The binder covered a mostly helical patch on the bacterial quinol monooxygenase YgiN and reached onto a short stretch of strand. On this surface, exposed leucines and a proline lay among several lysines, offering both nonpolar packing and positive charge. The binder was an antibody Fv, and its residues are marked VH or VL and numbered sequentially along each chain; unmarked residues belong to the target. All structures and outcomes described here were computed, and none was measured in an experiment.

Target sequence: MAQTSTAPVVRMAELEIDPAQLDAYTALLTEEIEASVRIEPGVLALNAVAVKGSPNQIRILEVYADQAAYEAHLKTPHFLKYKSGTAAMVRSLRLIETDPVMLCSKPGKGADACSPATR

Starting design: VH: EVQLVQSGAEVKKPGASVKVSCKASGYISTYTFAHWVRQAPGQGLEWIGGIFPVYGITYYRRKFQGRVTMTADTSTSTVYMELSSLRSEDTAVYYCARTRLVGGVVEEAFFYWGQGTLVTVSS VL: DVQVTQSPSSLSASVGDRVTITCRSSQSHENEYFPNYLSWYLHKPGKAPQLLIYDASKRASGVPDRFSGSGSGTDFTLTISSLQPEDFATYYCLQYSMFRLTFGQGTKVEIK

In silico complex, binder last:
Amino acid sequence: MAQTSTAPVVRMAELEIDPAQLDAYTALLTEEIEASVRIEPGVLALNAVAVKGSPNQIRILEVYADQAAYEAHLKTPHFLKYKSGTAAMVRSLRLIETDPVMLCSKPGKGADACSPATR
Amino acid sequence: EVQLVQSGAEVKKPGASVKVSCKASGYISTYTFAHWVRQAPGQGLEWIGGIFPVYGITYYRRKFQGRVTMTADTSTSTVYMELSSLRSEDTAVYYCARTRLVGGVVEEAFFYWGQGTLVTVSS
Amino acid sequence: DVQVTQSPSSLSASVGDRVTITCRSSQSHENEYFPNYLSWYLHKPGKAPQLLIYDASKRASGVPDRFSGSGSGTDFTLTISSLQPEDFATYYCLQYSMFRLTFGQGTKVEIK
Repeated sequence: MAQTSTAPVVRMAELEIDPAQLDAYTALLTEEIEASVRIEPGVLALNAVAVKGSPNQIRILEVYADQAAYEAHLKTPHFLKYKSGTAAMVRSLRLIETDPVMLCSKPGKGADACSPATR
Repeated sequence: EVQLVQSGAEVKKPGASVKVSCKASGYISTYTFAHWVRQAPGQGLEWIGGIFPVYGITYYRRKFQGRVTMTADTSTSTVYMELSSLRSEDTAVYYCARTRLVGGVVEEAFFYWGQGTLVTVSS
Repeated sequence: DVQVTQSPSSLSASVGDRVTITCRSSQSHENEYFPNYLSWYLHKPGKAPQLLIYDASKRASGVPDRFSGSGSGTDFTLTISSLQPEDFATYYCLQYSMFRLTFGQGTKVEIK
């Protein structure tokens, strides 16, 4: 089989969360993102933000090394914990496939690549 | 190598509850899922719900929401399904099933099955 | 929610025949971009179901190579290339979509 270039898989997730469950959702999301970046070498970035003024509107930029990394991510215990635990909290989900134009960030320090929200 | 051993047959009256246990003998990863499936006489297989035992996270088929409770005791490798407000149409063989963990990922198919537990609901 | 339809509901075949069973699922819009996992099971009276195929096309350990699975999206097929006497059973597909699991209604295979 010919070797193909390993192009990143890049997704944008747009979620609407039940406002009454937003704190519980955020705790599960934070745990999932931290575990994914720490454990899975094929998860290059998971950056989650809330829209200012609409804190239940979550946007996640997801960057995976390749298609195989993305598919493995969907089957990990930490992702499945998040997905099963939040199923009733998510009012809507839209996944947008993207073609990367430019993906840049500064290198992080130490063993942790994640920076949780200010407490 | 992994065997799932379920509790024995039950006979119940309408309106009662039944609790079925399913114990794994041999090693099964704490990061696998457990599921319950039933087959009523003359019917096909019907998924009832599942549990992620290490975290206690449950998800039930909508039809059973409010009548079913799944729990786990990870120290004994045992999962339970309790079905309440029984009716005659709940007469079925109830199976537990488990997924497996390979190379850090959960393979979501039902690789291990219990022997089944007959629950009969009759007046 | 996902609806899963198997066809045929039953069939009769002779030893050595090629048998094809299909499984069609509906898609909900919230699952449009996630992989839909599909597995196939064999079930004989008085016995627990047995996994044959997972991830649409992978044979479980110990399953003979006469069993194969194929398909993607909403249409999936189980094929038995040369039916054997021990293959008399009811076959079910199972669709997994975001912790909503649905069995097909089953296909009873009877040997003439």

The starting design was the first template, the best design so far on which further mutations were made. The first mutation, VL Tyr37Glu, replaced a ring that lay against Lys75. The modelled interface was about as good as before, and the template stayed. The glutamate formed a salt bridge with Lys75, which VL Asp55 had already paired with in the template, so the added attraction may only have offset the lost packing.

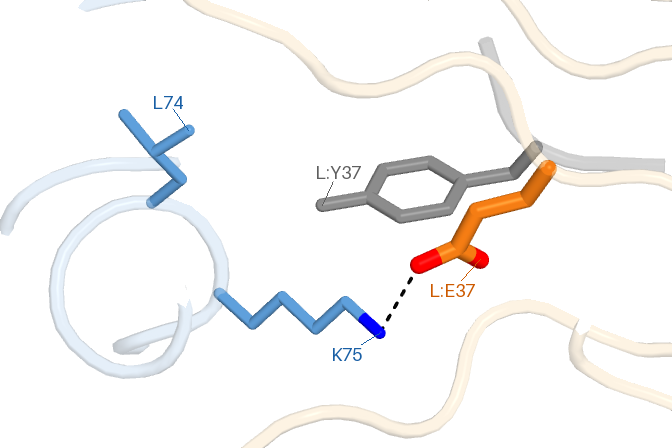
VL Tyr37Glu is shown beside Leu74 and Lys75, with the old side chain gray, the new one orange and target residues blue. In every panel, a dashed line is a polar contact in that particular model; a bond that most other predictions lack is treated as absent in the text.

VH Phe52Asp changed a CDR-H2 residue that rested on Pro77, Leu80 and Lys81. The predicted loss was large, and the mutation was dropped. The binder could no longer be placed reliably on the target. A short, charged side chain is costly to bury and probably could not cover this largely nonpolar spot, even with a lysine nearby.

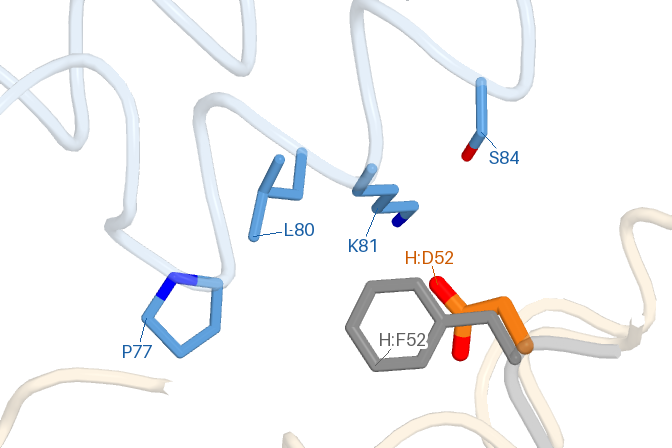
VH Phe52Asp is laid onto the template's pose, near Pro77, Leu80, Lys81 and Ser84.

In VH Tyr55Gln + VH Val106Tyr, the original tyrosine had touched Lys81, while the valine had touched Pro77 and Leu80 and shared a backbone hydrogen bond with Lys75. The modelled interface deteriorated sharply, so neither mutation was kept. No dependable binding arrangement emerged. Crowding by the new ring or lost cover on Lys81 could each have been responsible.

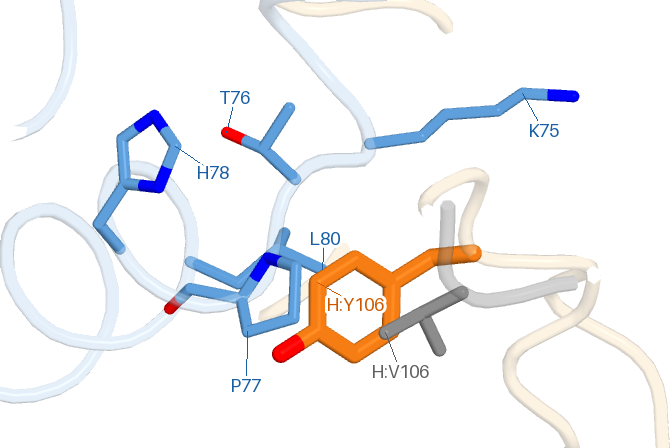
VH Val106Tyr is overlaid on the template's pose, beside Lys75 through His78 and Leu80.

The next design, VH Leu101Arg, altered a CDR-H3 leucine in contact with Pro77. It brought a predicted gain and became the template. The arginine lay against the same proline, so the contacts did not explain the difference. Its long stem may have preserved the packing while its charged tip suited the surrounding water.

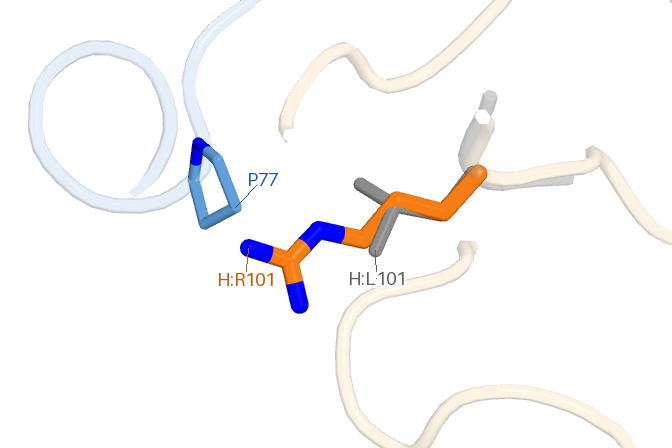
VH Leu101Arg is shown with Pro77.

VH Val105Leu + VL Met98Asp replaced a valine that touched Lys75 and a methionine that touched Phe79 and Lys83. The modelled interface improved, and both mutations entered the template. The leucine reached Ala72 and Thr76 as well as Lys75, and the aspartate made a salt bridge with Lys83. Elsewhere, VL Tyr33 gained a hydrogen bond to Glu62 and contact with Leu74. Broader packing and charge pairing were both plausible contributors, but neither mutation was tested alone.

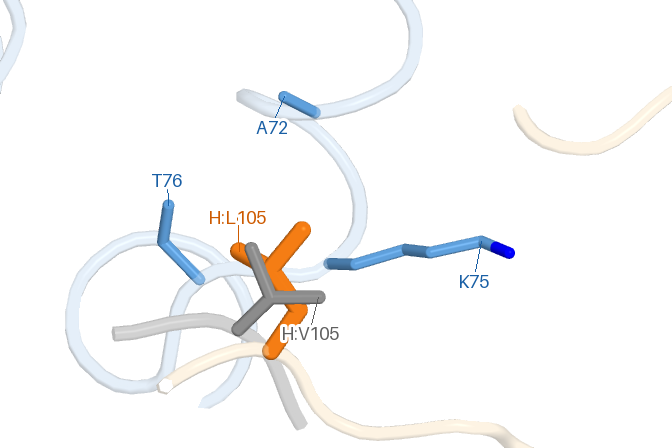
VH Val105Leu appears with Ala72, Lys75 and Thr76.

VH Phe33Ile + VL Asn31Arg changed residues lying against Leu80 and Leu95, respectively. The prediction was essentially level, and the template was retained. The isoleucine made no consistent contact, the arginine formed a backbone hydrogen bond with Leu93, and the binder shifted on the target. VL Tyr33 left Leu74 and Lys83, and the salt bridge to Lys83 passed from VL Asp98 to VH Glu108. VH Tyr59 also met Ala87, and VL Tyr96 gained a backbone hydrogen bond to Lys83. These exchanges apparently cancelled out.

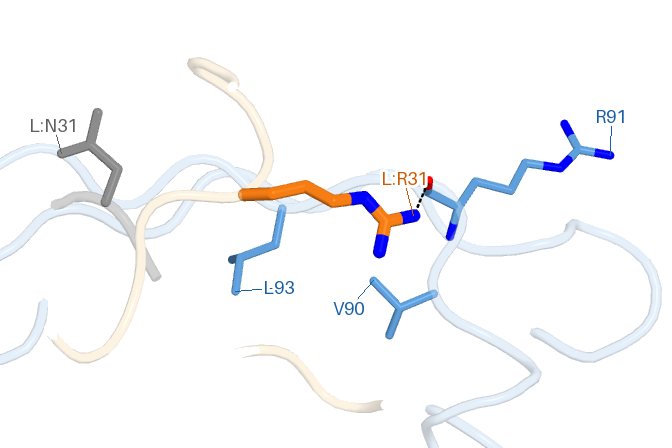
VL Asn31Arg is shown near Val90, Arg91 and Leu93, with the old binder laid onto the new pose.

In VH Arg101Tyr + VL Glu32Thr, the outgoing arginine had only grazed Pro77, and the glutamate had only grazed Leu95. The result was a predicted gain, and the pair was carried forward. The tyrosine settled against Pro77, whereas the threonine remained at the fringe of Leu95. Aromatic rings often stack well on proline, which offered a likely reason, although removal of the VL charge could also have helped.

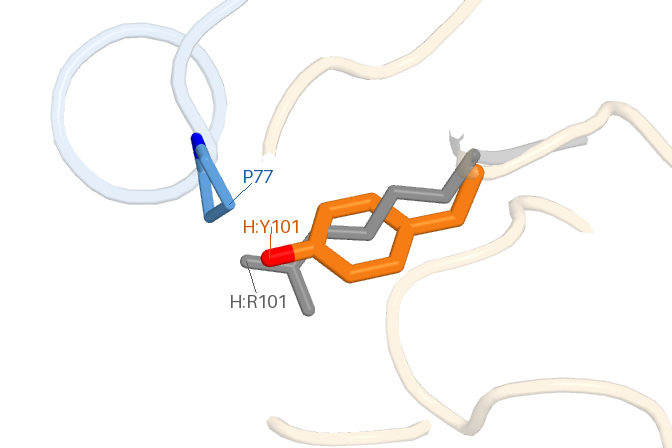
VH Arg101Tyr is drawn next to Pro77.

VH Tyr55Arg + VL Glu30Ser replaced the tyrosine on Lys81 and a glutamate that held Arg94 by a salt bridge and Leu95 by a backbone hydrogen bond. The modelled interface deteriorated greatly, and the design was set aside. The arginine put positive charge near Lys81, and VH Ile57 lost contact with Lys81 and Gly85. The serine kept the backbone bond but not the salt bridge. Charge matching thus seemed poorer at both sites.

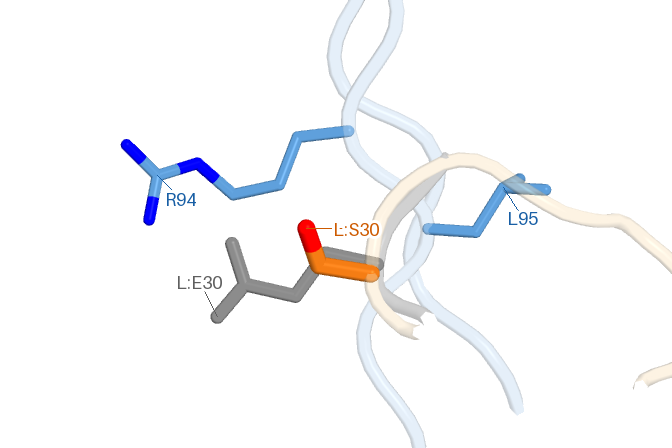
VL Glu30Ser is shown with Arg94 and Leu95.

VH Val102Thr + VL Arg59Leu involved two residues with no lasting contact with the target. Neither a gain nor a loss was predicted, and the template stood. The replacements did not engage the target either, which probably explained why they mattered so little.

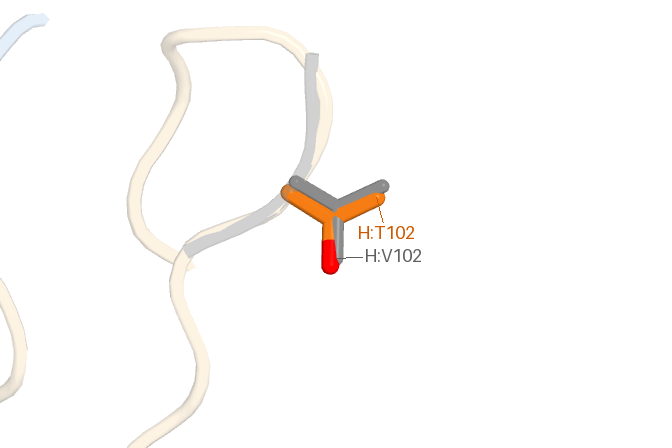
VH Val102Thr is shown with no target residue near enough to draw.

VH Val106Tyr + VL Tyr33Val changed the valine that bonded to the Lys75 backbone and touched Leu80, along with a tyrosine nestled among Leu74, Phe79, Lys83, Leu93 and Leu95. A large predicted loss followed, and both were discarded. The binder's position became uncertain. A valine probably could not span helix and strand as the VL ring had, but the VH mutation had already appeared in another large predicted loss and might have sufficed.

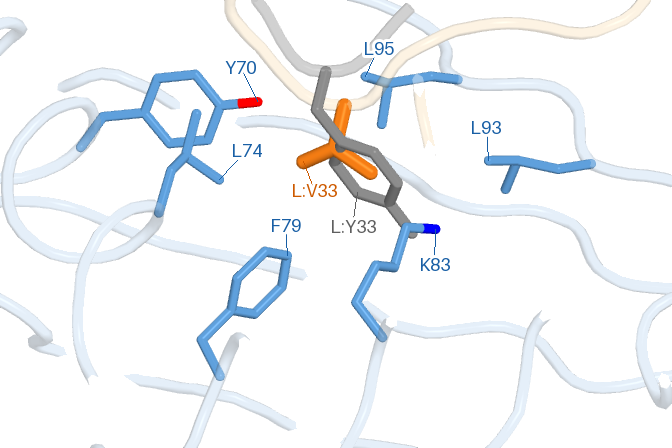
VL Tyr33Val is drawn among Tyr70, Leu74, Phe79, Lys83, Leu93 and Leu95.

VH Phe52Ile exchanged the ring that, in this template, lay on Leu80 and Lys81. The modelled interface deteriorated severely, so the phenylalanine stayed. The isoleucine only brushed Leu80 and Ser84. Taken with the aspartate result, this suggested that nonpolar character alone was not enough and that the site needed the reach and flat face of a ring.

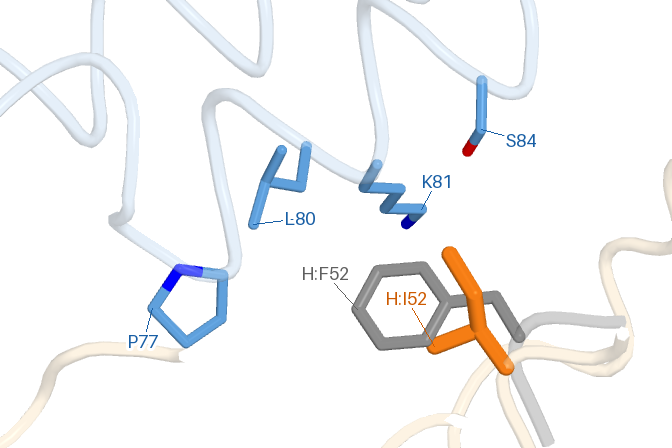
VH Phe52Ile appears beside Pro77, Leu80, Lys81 and Ser84.

VH Phe33Ile + VL Phe34Tyr altered one phenylalanine on Leu80 and another on Leu74. This design gave a large predicted loss and was not kept. The isoleucine again lacked a stable contact, the tyrosine stayed on Leu74, and VH Phe52 lost touch with Lys81. The added hydroxyl may have been awkward to bury. Alternatively, losing the VH ring may have carried a cost that the shifted binder had offset in the earlier design with this isoleucine.

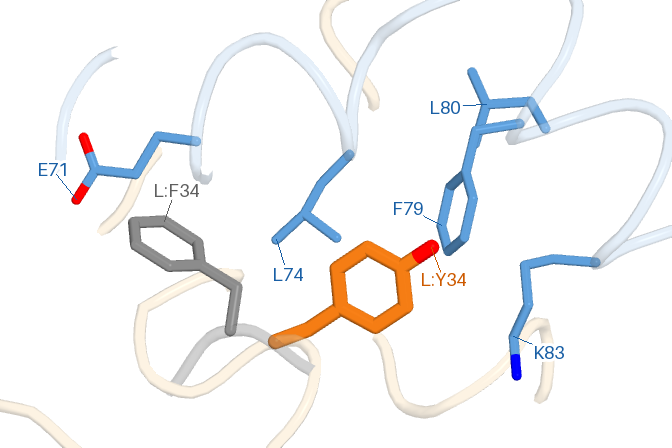
VL Phe34Tyr is shown with Glu71, Leu74, Phe79, Leu80 and Lys83.

With VH Tyr55Val + VH Val106Ala, smaller side chains replaced the tyrosine on Lys81 and the valine at Lys75 and Leu80. The modelled interface deteriorated steeply, leaving the template in place. The complex had no well-defined arrangement from which to read contacts. Reduced packing along the helix was a reasonable explanation, though each mutation's share was unknown.

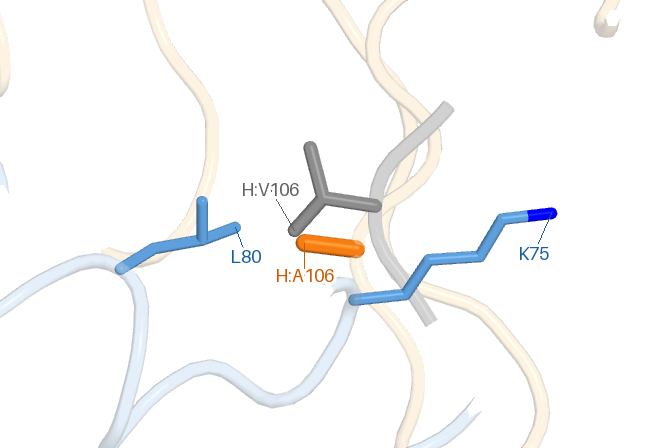
VH Val106Ala is drawn with Lys75 and Leu80.

VL Glu30Lys + VL Thr32Ser changed the glutamate that engaged Arg94 and the Leu95 backbone, plus the threonine that skimmed Leu95. The predicted loss was large, and neither was adopted. The serine still skimmed Leu95, but the lysine found no steady partner, and the salt bridge from VL Asp98 to Lys83 disappeared. Reversing the charge beside Arg94 seemed the likelier cause, although the design did not isolate it.

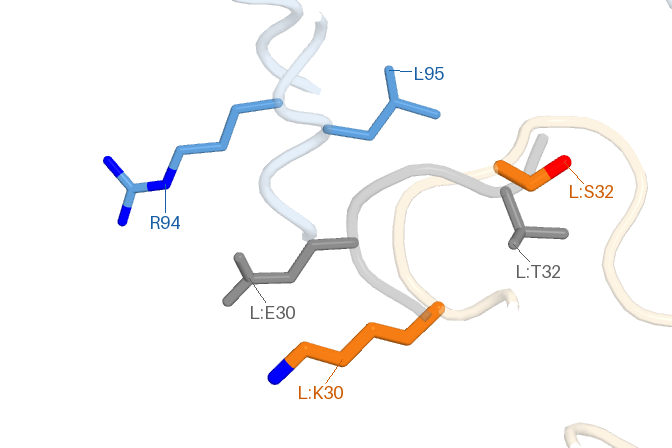
VL Glu30Lys + VL Thr32Ser is shown beside Arg94 and Leu95.

VH Val106Ser + VL Asp98Glu replaced the valine at Lys75 and Leu80 and the aspartate paired with Lys83. The modelled interface deteriorated by a wide margin, and the template was unchanged. The serine kept the backbone bond and added a hydrogen bond to the Lys75 backbone, but it no longer touched Leu80, and the glutamate made no persistent contact. The binder shifted, taking VH Leu105 off Thr76 and VL Phe99 off Leu80. The extra polar bond apparently could not repay the lost packing and salt bridge.

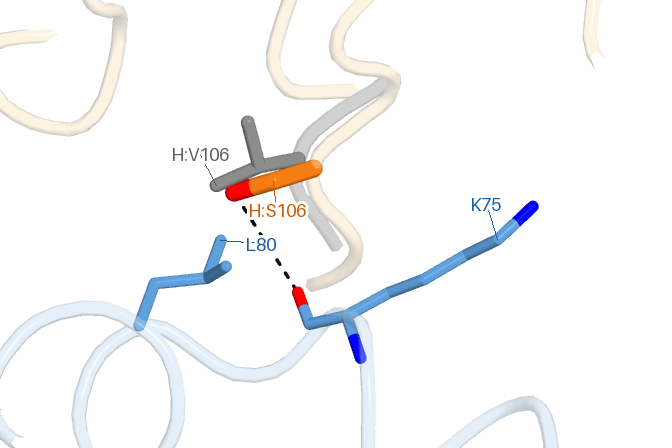
VH Val106Ser appears next to Lys75 and Leu80.

The best design overall was the template carrying VH Leu101Tyr + VH Val105Leu + VL Glu32Thr + VL Met98Asp relative to the start. It showed a large predicted gain over the starting design, and its interface was modelled with moderate confidence.

Final design: VH: EVQLVQSGAEVKKPGASVKVSCKASGYISTYTFAHWVRQAPGQGLEWIGGIFPVYGITYYRRKFQGRVTMTADTSTSTVYMELSSLRSEDTAVYYCARTRYVGGLVEEAFFYWGQGTLVTVSS VL: DVQVTQSPSSLSASVGDRVTITCRSSQSHENTYFPNYLSWYLHKPGKAPQLLIYDASKRASGVPDRFSGSGSGTDFTLTISSLQPEDFATYYCLQYSDFRLTFGQGTKVEIK

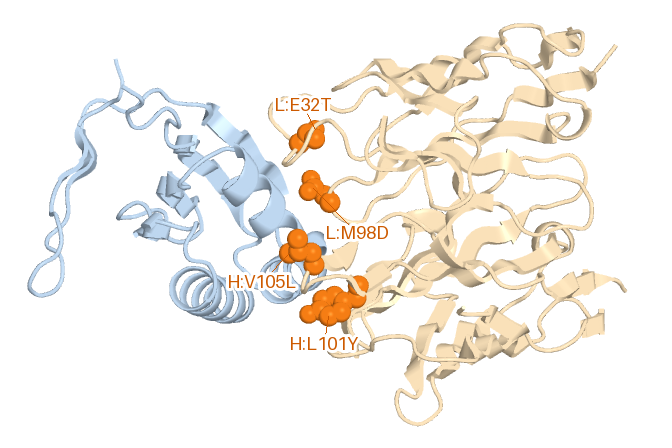
The whole final complex is shown with the target pale blue, the binder pale orange and the side chains that differ from the start as orange spheres.

On this target, the predictions favored aromatic and nonpolar cover along the helix. The clearest case was VH Phe52 on Leu80 and Lys81, where both aspartate and isoleucine, each tested alone, brought large predicted losses. Paired mutations gave less direct support for tyrosine at VH 101 on Pro77, leucine at VH 105 across Ala72, Lys75 and Thr76, VH Tyr55 on Lys81, and VL Tyr33 between helix and strand. VH Val106 appeared to need its compact, nonpolar shape, since every design that enlarged it, shortened it or made it polar fared far worse, always alongside a second mutation.

Around that packing, the predictions favored acids facing the target's basic residues: VL Glu30 at Arg94 and VL Asp98 at Lys83, with VL Asp55 and VH Glu107, neither of them varied, at Lys75. A further acid at Lys75 added nothing evident, nor did mutations away from the contact surface. The changes to avoid were shrinking the central rings, placing positive charge beside Lys81 or Arg94, and giving up packing on Leu80 for a polar side chain.